The target is a UBP-type domain-containing protein.

Target sequence: MSVFKGIDTGVAPSGPGCGDCDADGSWWFHLRRCAQCGHIGCCDDSLGKHATAHNRETGHPIIQSYEPDETWMFDYRIDALVDGPQLAPPTHHPLAQPTPGPADRLPADWVQQLS

Starting nanobody, numbered sequentially along its chain: EVQLVESGGGLVQPGGSLRLSCAASGRSLSIYHMAWYRQAPGKGRELVAGISHTGIPLYADSVKGRFTISRDNAKNTLYLQMNSLRPEDTAVYYCAALAPVKSFILLNRPGSIAYWGQGTLVTVSS

Structure prediction before any mutation:
């Protein structure tokens, strides 16, 4: 199976953060990007786990970290990191900016709420 | 595709110290959530300490204040500094890696671990 199947390096991110978290009023710890369609979703440490939910709903197999200076890609079909062509770096997530986000929805005790 | 090799185990008296090392090859350790597990005779593997791919540590209650997990990305090596050792710390110690996509809390689930080392024996006895 080709590692590049399911990767579109020209795909734009769906937004600056996790749109599903924006819609339901939740917050995210880290962000992931679907390499096929550009969906930005929250990581599995976030309550919503929206990047994994996107994989379940669409079958799109590959994500790349949407965190600054992180280039790893993961293939849900084989439950493993893979090498592949890289998507453009995050534009809304500069190296110096803290996560989690967004700040206006982040509870003061967010560390205690991590699952 | 990742190989993990532990070293530093041995025989030590109660109250002594050891430093375990886990050398990795294939991929950078900094990509993964990393952990030390141990398995005493007749018991299952239990999580001792973990460190997230972004550097957040956690410890089992039984080792807090005595053990320190750390990593050296330049040497691609994970460490466990074990101080004030007790006979109940006697076990085979294993290095473990969990994919970064997985929740950090899953480090406490042996079935979720992607890669294991071969183990290094630590014996604490007088």
């Amino acid at each position: 199976m080709s590692v590049f199947k399911g990767i579109d390096t020209g795909v734009a991110p769906s937004g600056p953060g996790c749109g599903d978290c924006d819609a339901d009023g939740s917050w995210w710890f880290h962000l992931r990007r679907c390499a096929q369609c550009g969906h930005i979703g929250c990581c599995d440490d976030s309550l919503g786990k929206h990047a994994t939910a996107h994989n379940r709903e669409t079958g799109h197999p590959i994500i790349q970290s949407y965190e600054p200076d992180e280039t790893w890609m993961f293939d849900y079909r084989i439950d493993a990191l893979v090498d592949g062509p890289q998507l453009a770096p995050p534009t809304h997530h500069p190296l110096a900016q803290p996560t989690p986000g967004p700040a206006d929805r982040l509870p003061a005790d967010w560390v205690q709420q991590l699952s | 595709e990742v190989q993990l090799v532990e070293s530093g185990g041995g025989l030590v008296q109660p109250g002594g110290s050891l430093r375990l090392s886990c050398a990795a090859s294939g991929r950078s350790l900094s990509i993964y959530h990393m952990a030390w597990y141990r398995q005493a005779p007749g018991k299952g593997r239990e999580l001792v300490a973990g460190i997230s791919h972004t550097g957040i540590p956690l410890y089992a209650d039984s080792v807090k204040g005595r053990f320190t997990i750390s990593r050296d990305n330049a040497k691609n090596t994970l460490y466990l500094q074990m101080n004030s050792l007790r006979p109940e710390d006697t076990a085979v110690y294993y290095c473990a890696a969990l994919a970064p996509v997985k929740s950090f809390i899953l480090l406490n689930r042996p079935g979720s671990i992607a890669y294991w080392g071969q183990g290094t024996l630590v014996t604490v006895s007088s």

All structures and binding effects here are computed and would need experiments to confirm them.

## Variant 1: A99D+P100N

Our first template is the starting binder. In its CDR3, Ala99 rests against target Phe74, and Pro100 against target Trp72 and Leu81. Following A99D+P100N, the target is predicted to be bound worse than by the template. No reliable complex emerges, but polar side chains plausibly suit this hydrophobic patch poorly.

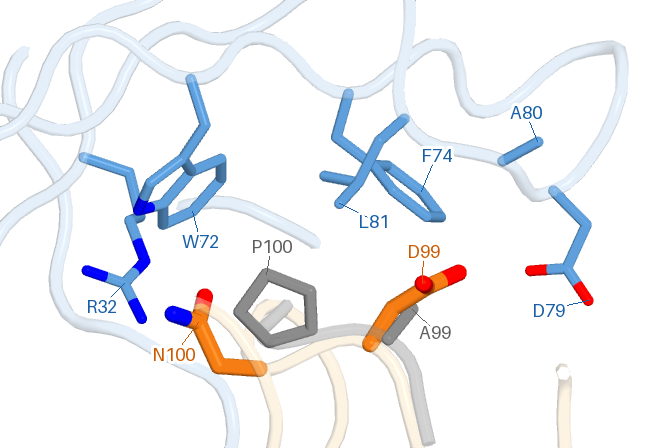
A99D+P100N near target Trp72, Phe74 and Leu81, with old side chains gray, new ones orange and target residues blue. The close-ups each come from a single predicted structure, whose polar contacts are dashed; the text counts only contacts that most of the models share.

## Variant 2: T54D

In CDR2, Thr54 only grazes target His30. The computed verdict on T54D is a loss. The binder's placement becomes uncertain, so repulsion from nearby target Glu70 is only a guess.

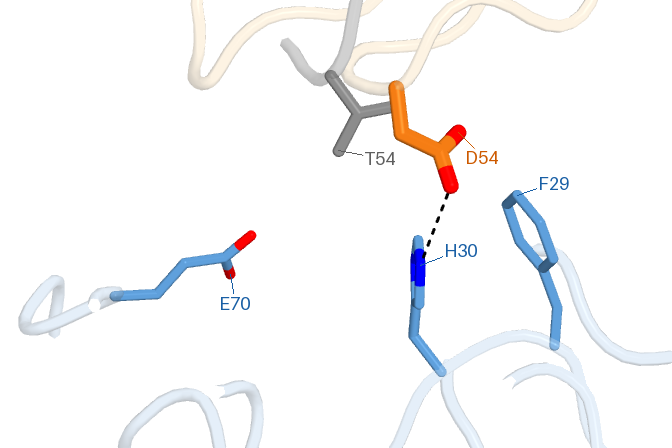
T54D with target Phe29, His30 and Glu70.

## Variant 3: R27H

Arg27, in CDR1, lies against target Leu81 and forms a salt bridge with target Asp83. Introduced into this binder, R27H is a predicted setback. We get no dependable structure, but a shorter, mostly neutral histidine would probably forfeit the bridge.

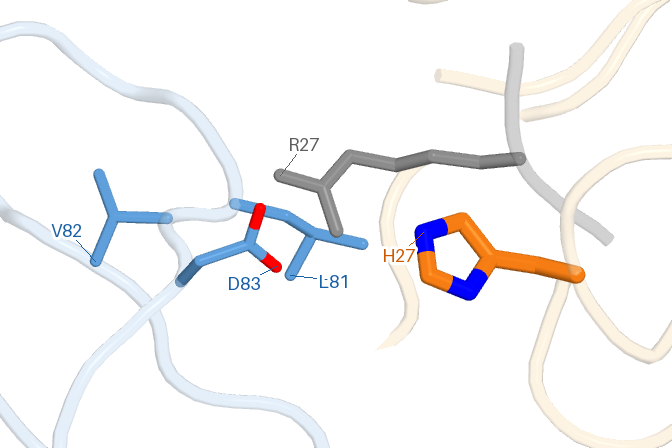
R27H with target Leu81, Val82 and Asp83.

## Variant 4: V101A

Back in CDR3, Val101 touches target Trp72 and Phe74. V101A is expected to leave the binder holding the target more tightly. Alanine keeps both contacts, so perhaps the smaller side chain fits more easily against the rings. This becomes the template.

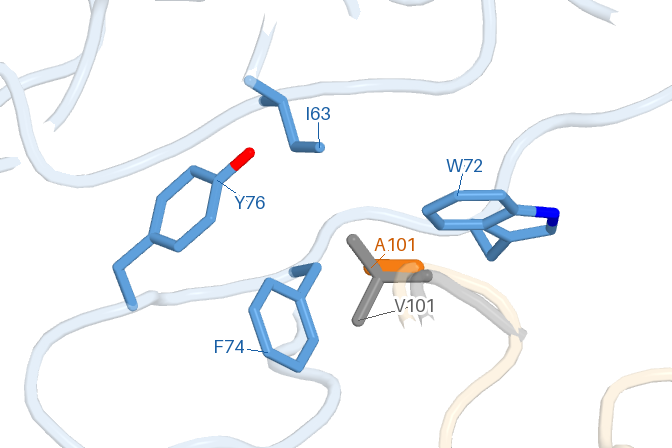
V101A with target Ile63, Trp72 and Phe74.

## Variant 5: N108R+A114D

Neither Asn108 nor Ala114, both in CDR3, makes steady contact with the target. Modelled binding after N108R+A114D is better than the template's. Arg108 stays unengaged, Asp114 sits near the like-charged target Asp79, and binder Lys102 gains contact with target Phe74. These contacts don't clearly explain the gain. We carry both mutations forward.

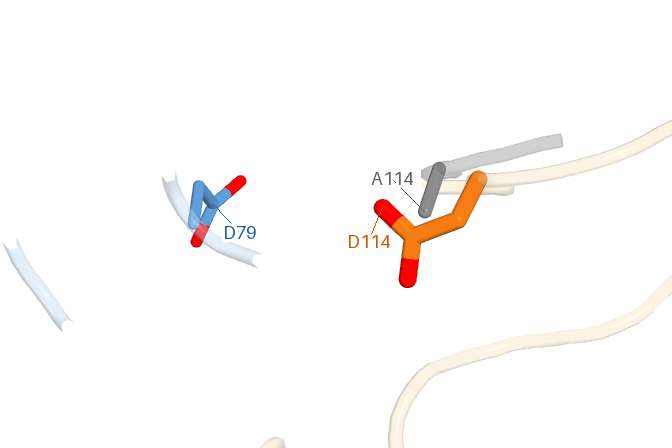
A114D with target Asp79.

## Variant 6: A101N+S103K

In CDR3, Ala101 meets target Trp72 and Phe74, while Ser103 touches target Asp44 and hydrogen-bonds to Asp45. Following A101N+S103K, predicted binding falls far below the template's.

Asn101 still meets both rings, but Lys103 lacks the hydrogen bond, and binder Ala99 and Lys102 lose target Phe74. New contacts near the target's C-terminus apparently don't compensate. The missing bond or an amide against aromatic rings could be responsible.

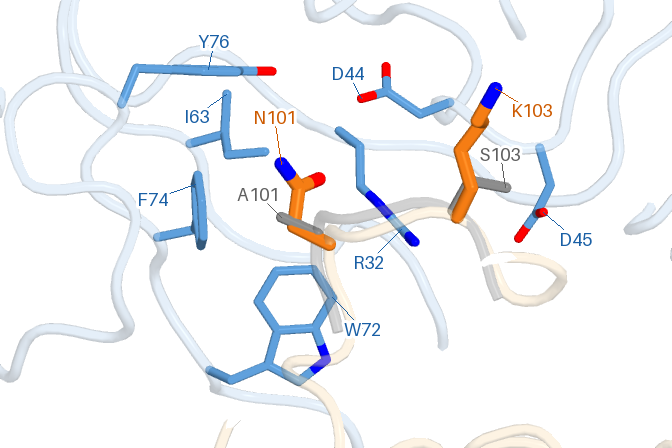
A101N+S103K with target Asp44, Asp45, Trp72 and Phe74.

## Variant 7: I31L+H53Y

Ile31 in CDR1 leans on target Trp72 and Leu81, while His53 in CDR2 merely brushes target His30, Arg32, Glu70 and Trp72. For I31L+H53Y, the computed verdict is a gain.

Leu31 keeps the same partners. Tyr53 lies against target Glu70 and hydrogen-bonds to it and to Arg32. Tyrosine's longer reach may explain the gain, though neither mutation is tested alone. Both join the template.

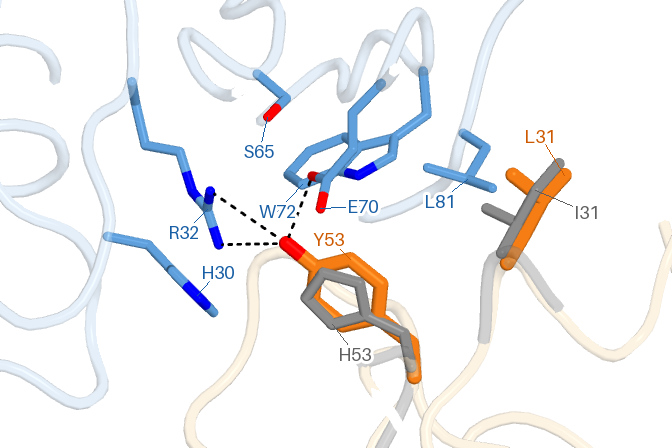
I31L+H53Y with target Arg32, Glu70, Trp72 and Leu81.

## Variant 8: Y32M+S103R

Tyr32 in CDR1 contacts target Leu81, and binder Ser103 hydrogen-bonds to target Asp45. Introduced together, Y32M+S103R are a large predicted setback.

Met32 hardly reaches Leu81, and binder Leu31 loses it. Arg103 still touches target Asp44, but lacks the hydrogen bond and approaches the positive target Lys49. Looser packing and repulsion may both contribute.

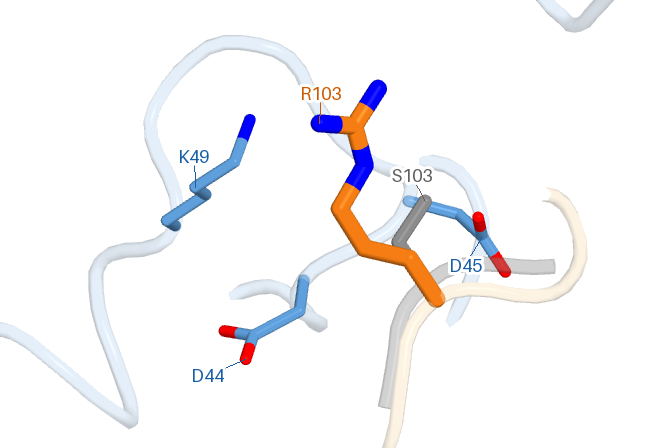
S103R with target Asp44, Asp45 and Lys49.

## Variant 9: A99T+P100A

We return to binder Ala99, on target Phe74, and Pro100, on target Trp72 and Leu81. A99T+P100A is expected to leave the binder holding on far less tightly.

Thr99 trades Phe74 for Leu81, Ala100 keeps only Trp72, and binder Arg27 loses Leu81. Despite added CDR2 contacts, the hydrophobic patch seems less well covered.

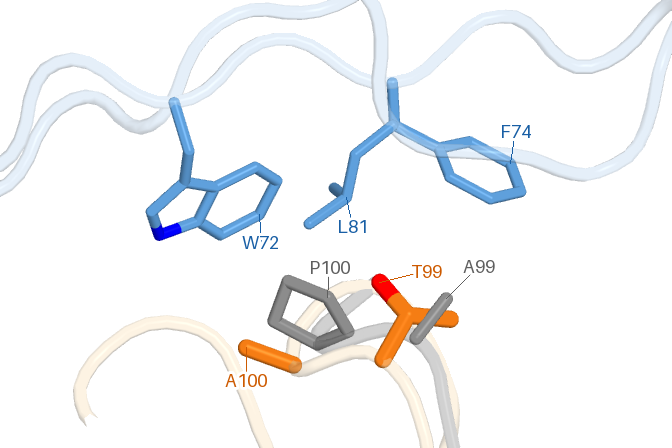
A99T+P100A with target Trp72, Phe74 and Leu81.

## Variant 10: Y32T+I105L

Binder Tyr32 sits against target Leu81, while Ile105 in CDR3 skims target Asp45 and Ser115. Modelled binding after Y32T+I105L is far worse than the template's. There is no trustworthy structure to inspect, but this second large loss without Tyr32 suggests its ring matters.

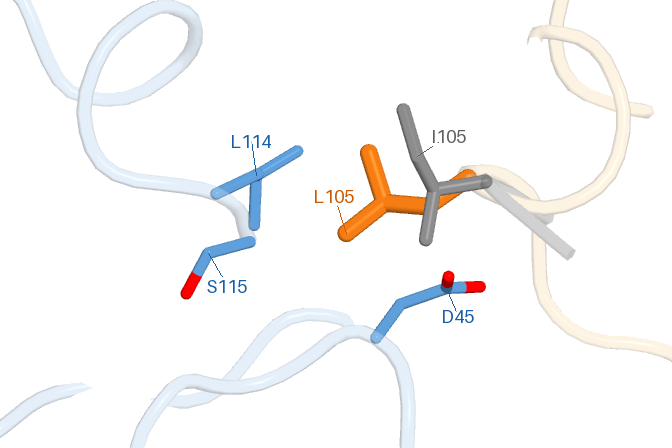
I105L with target Asp45, Leu114 and Ser115.

## Variant 11: R27N+P100D

Binder Arg27 pairs with target Asp83, and binder Pro100 covers target Trp72 and Leu81. Following R27N+P100D, the target is predicted to be bound far worse. The binding geometry is uncertain, but we are presumably giving up a salt bridge while pressing a charge against a nonpolar surface.

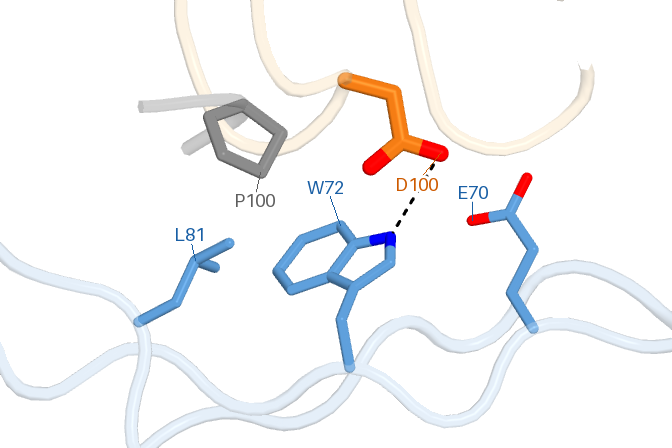
P100D with target Glu70, Trp72 and Leu81.

## Variant 12: I56L+A99V

Ile56 in CDR2 just brushes target Phe29, and binder Ala99 touches target Phe74. The computed verdict on I56L+A99V is neutral.

Leu56 grazes target Leu114, Val99 retains Phe74, and binder Ser103 adds contact with target Asp45. Position 99 seems to have room for a larger nonpolar group. We keep the template.

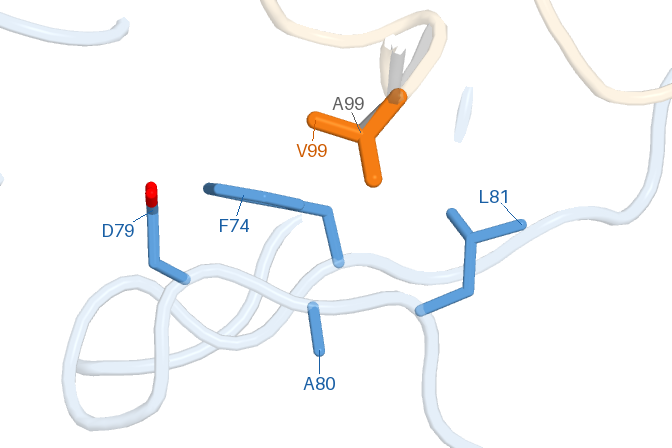
A99V with target Phe74, Asp79 and Leu81.

## Variant 13: R27N+S103Y

Binder Arg27 and Ser103 engage target Asp83 and Asp45, respectively. Introduced into the template, R27N+S103Y is a major predicted setback. The complex cannot be modelled with confidence. Asparagine cannot form the salt bridge, and tyrosine is probably too bulky to reproduce serine's hydrogen bond.

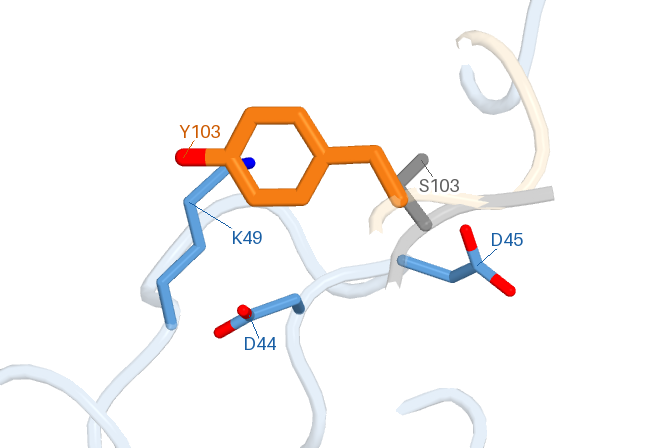
S103Y with target Asp44, Asp45 and Lys49.

## Variant 14: A99I+P100I

Again we take binder Ala99 and Pro100, which together span target Trp72, Phe74 and Leu81. A99I+P100I is expected to leave binding about as tight as before.

Ile99 touches Phe74 and Leu81, and Ile100 keeps Trp72. Binder Tyr53 shifts a hydrogen bond from target Arg32 to His30. Proline appears dispensable when nonpolar side chains still cover the patch. The template stays.

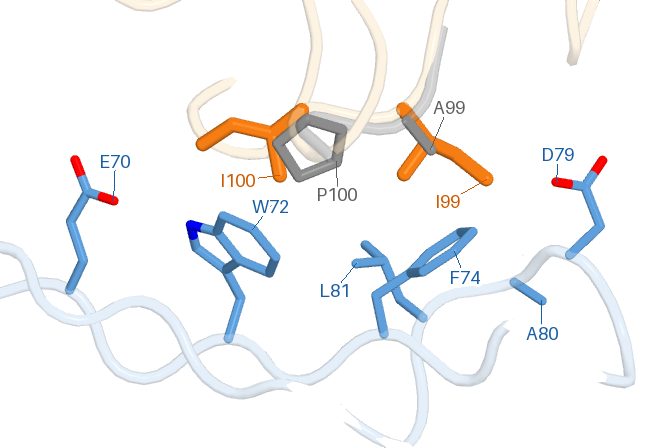
A99I+P100I with target Trp72, Phe74 and Leu81.

## Variant 15: I56L+K102D

Binder Ile56 lightly touches target Phe29, while Lys102 in CDR3 forms a salt bridge with target Asp79. Predicted binding after I56L+K102D is far worse than the template's.

Leu56 contacts target Leu114, and Asp102 sits near target Asp44 and Asp79. Since I56L also appears in a neutral variant, the likelier cause is swapping attraction for repulsion at 102.

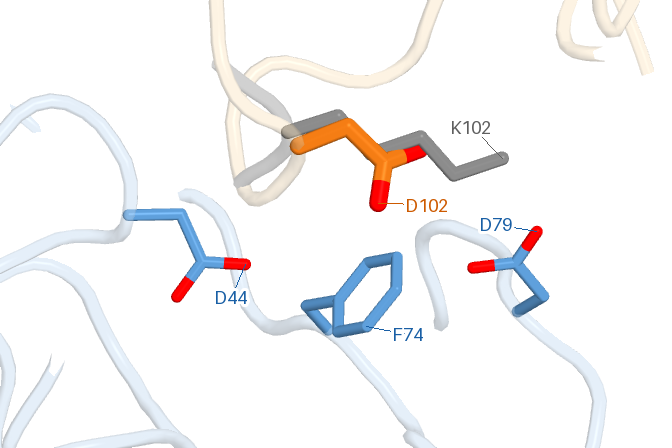
K102D with target Asp44, Phe74 and Asp79.

## What the predictions favor

The best design is variant 7, which carries I31L+H53Y+V101A+N108R+A114D and is predicted to bind far better than the start, with a confidently modelled interface.

Its sequence: EVQLVESGGGLVQPGGSLRLSCAASGRSLSLYHMAWYRQAPGKGRELVAGISYTGIPLYADSVKGRFTISRDNAKNTLYLQMNSLRPEDTAVYYCAALAPAKSFILLRRPGSIDYWGQGTLVTVSS

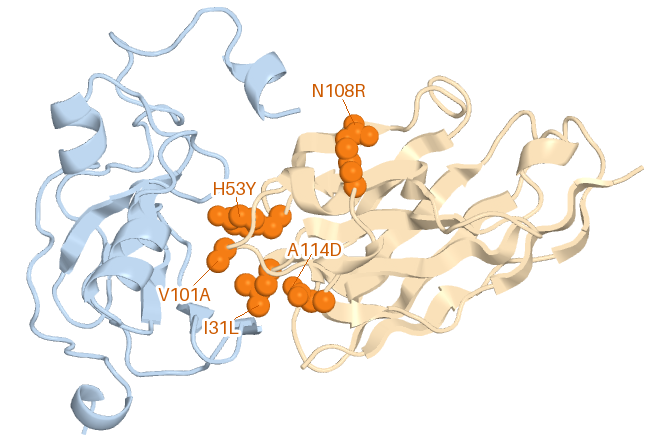
The whole final complex, with the target pale blue, the binder pale orange and side chains that differ from the start as orange spheres.

The predictions favor nonpolar cover for target Trp72, Phe74 and Leu81, supplied by binder Leu31, Tyr32, Ala99, Pro100 and Ala101. Alanine beats valine at 101, whereas 99 and 100 tolerate larger hydrophobic residues without a gain.

Around that patch, they favor complementary polar partners: binder Arg27 for target Asp83, Lys102 for Asp79, and probably Tyr53 for Arg32 and Glu70. Target Asp45 takes hydrogen bonds from the binder's small Ser103 and the backbone of its Phe104.

They argue against replacing binder Arg27 or putting aspartate at 54. With less certainty, because the mutations come in pairs, they also disfavor polar residues at 99 to 101, a negative charge at 102, bulk at 103, and losing the ring at 32.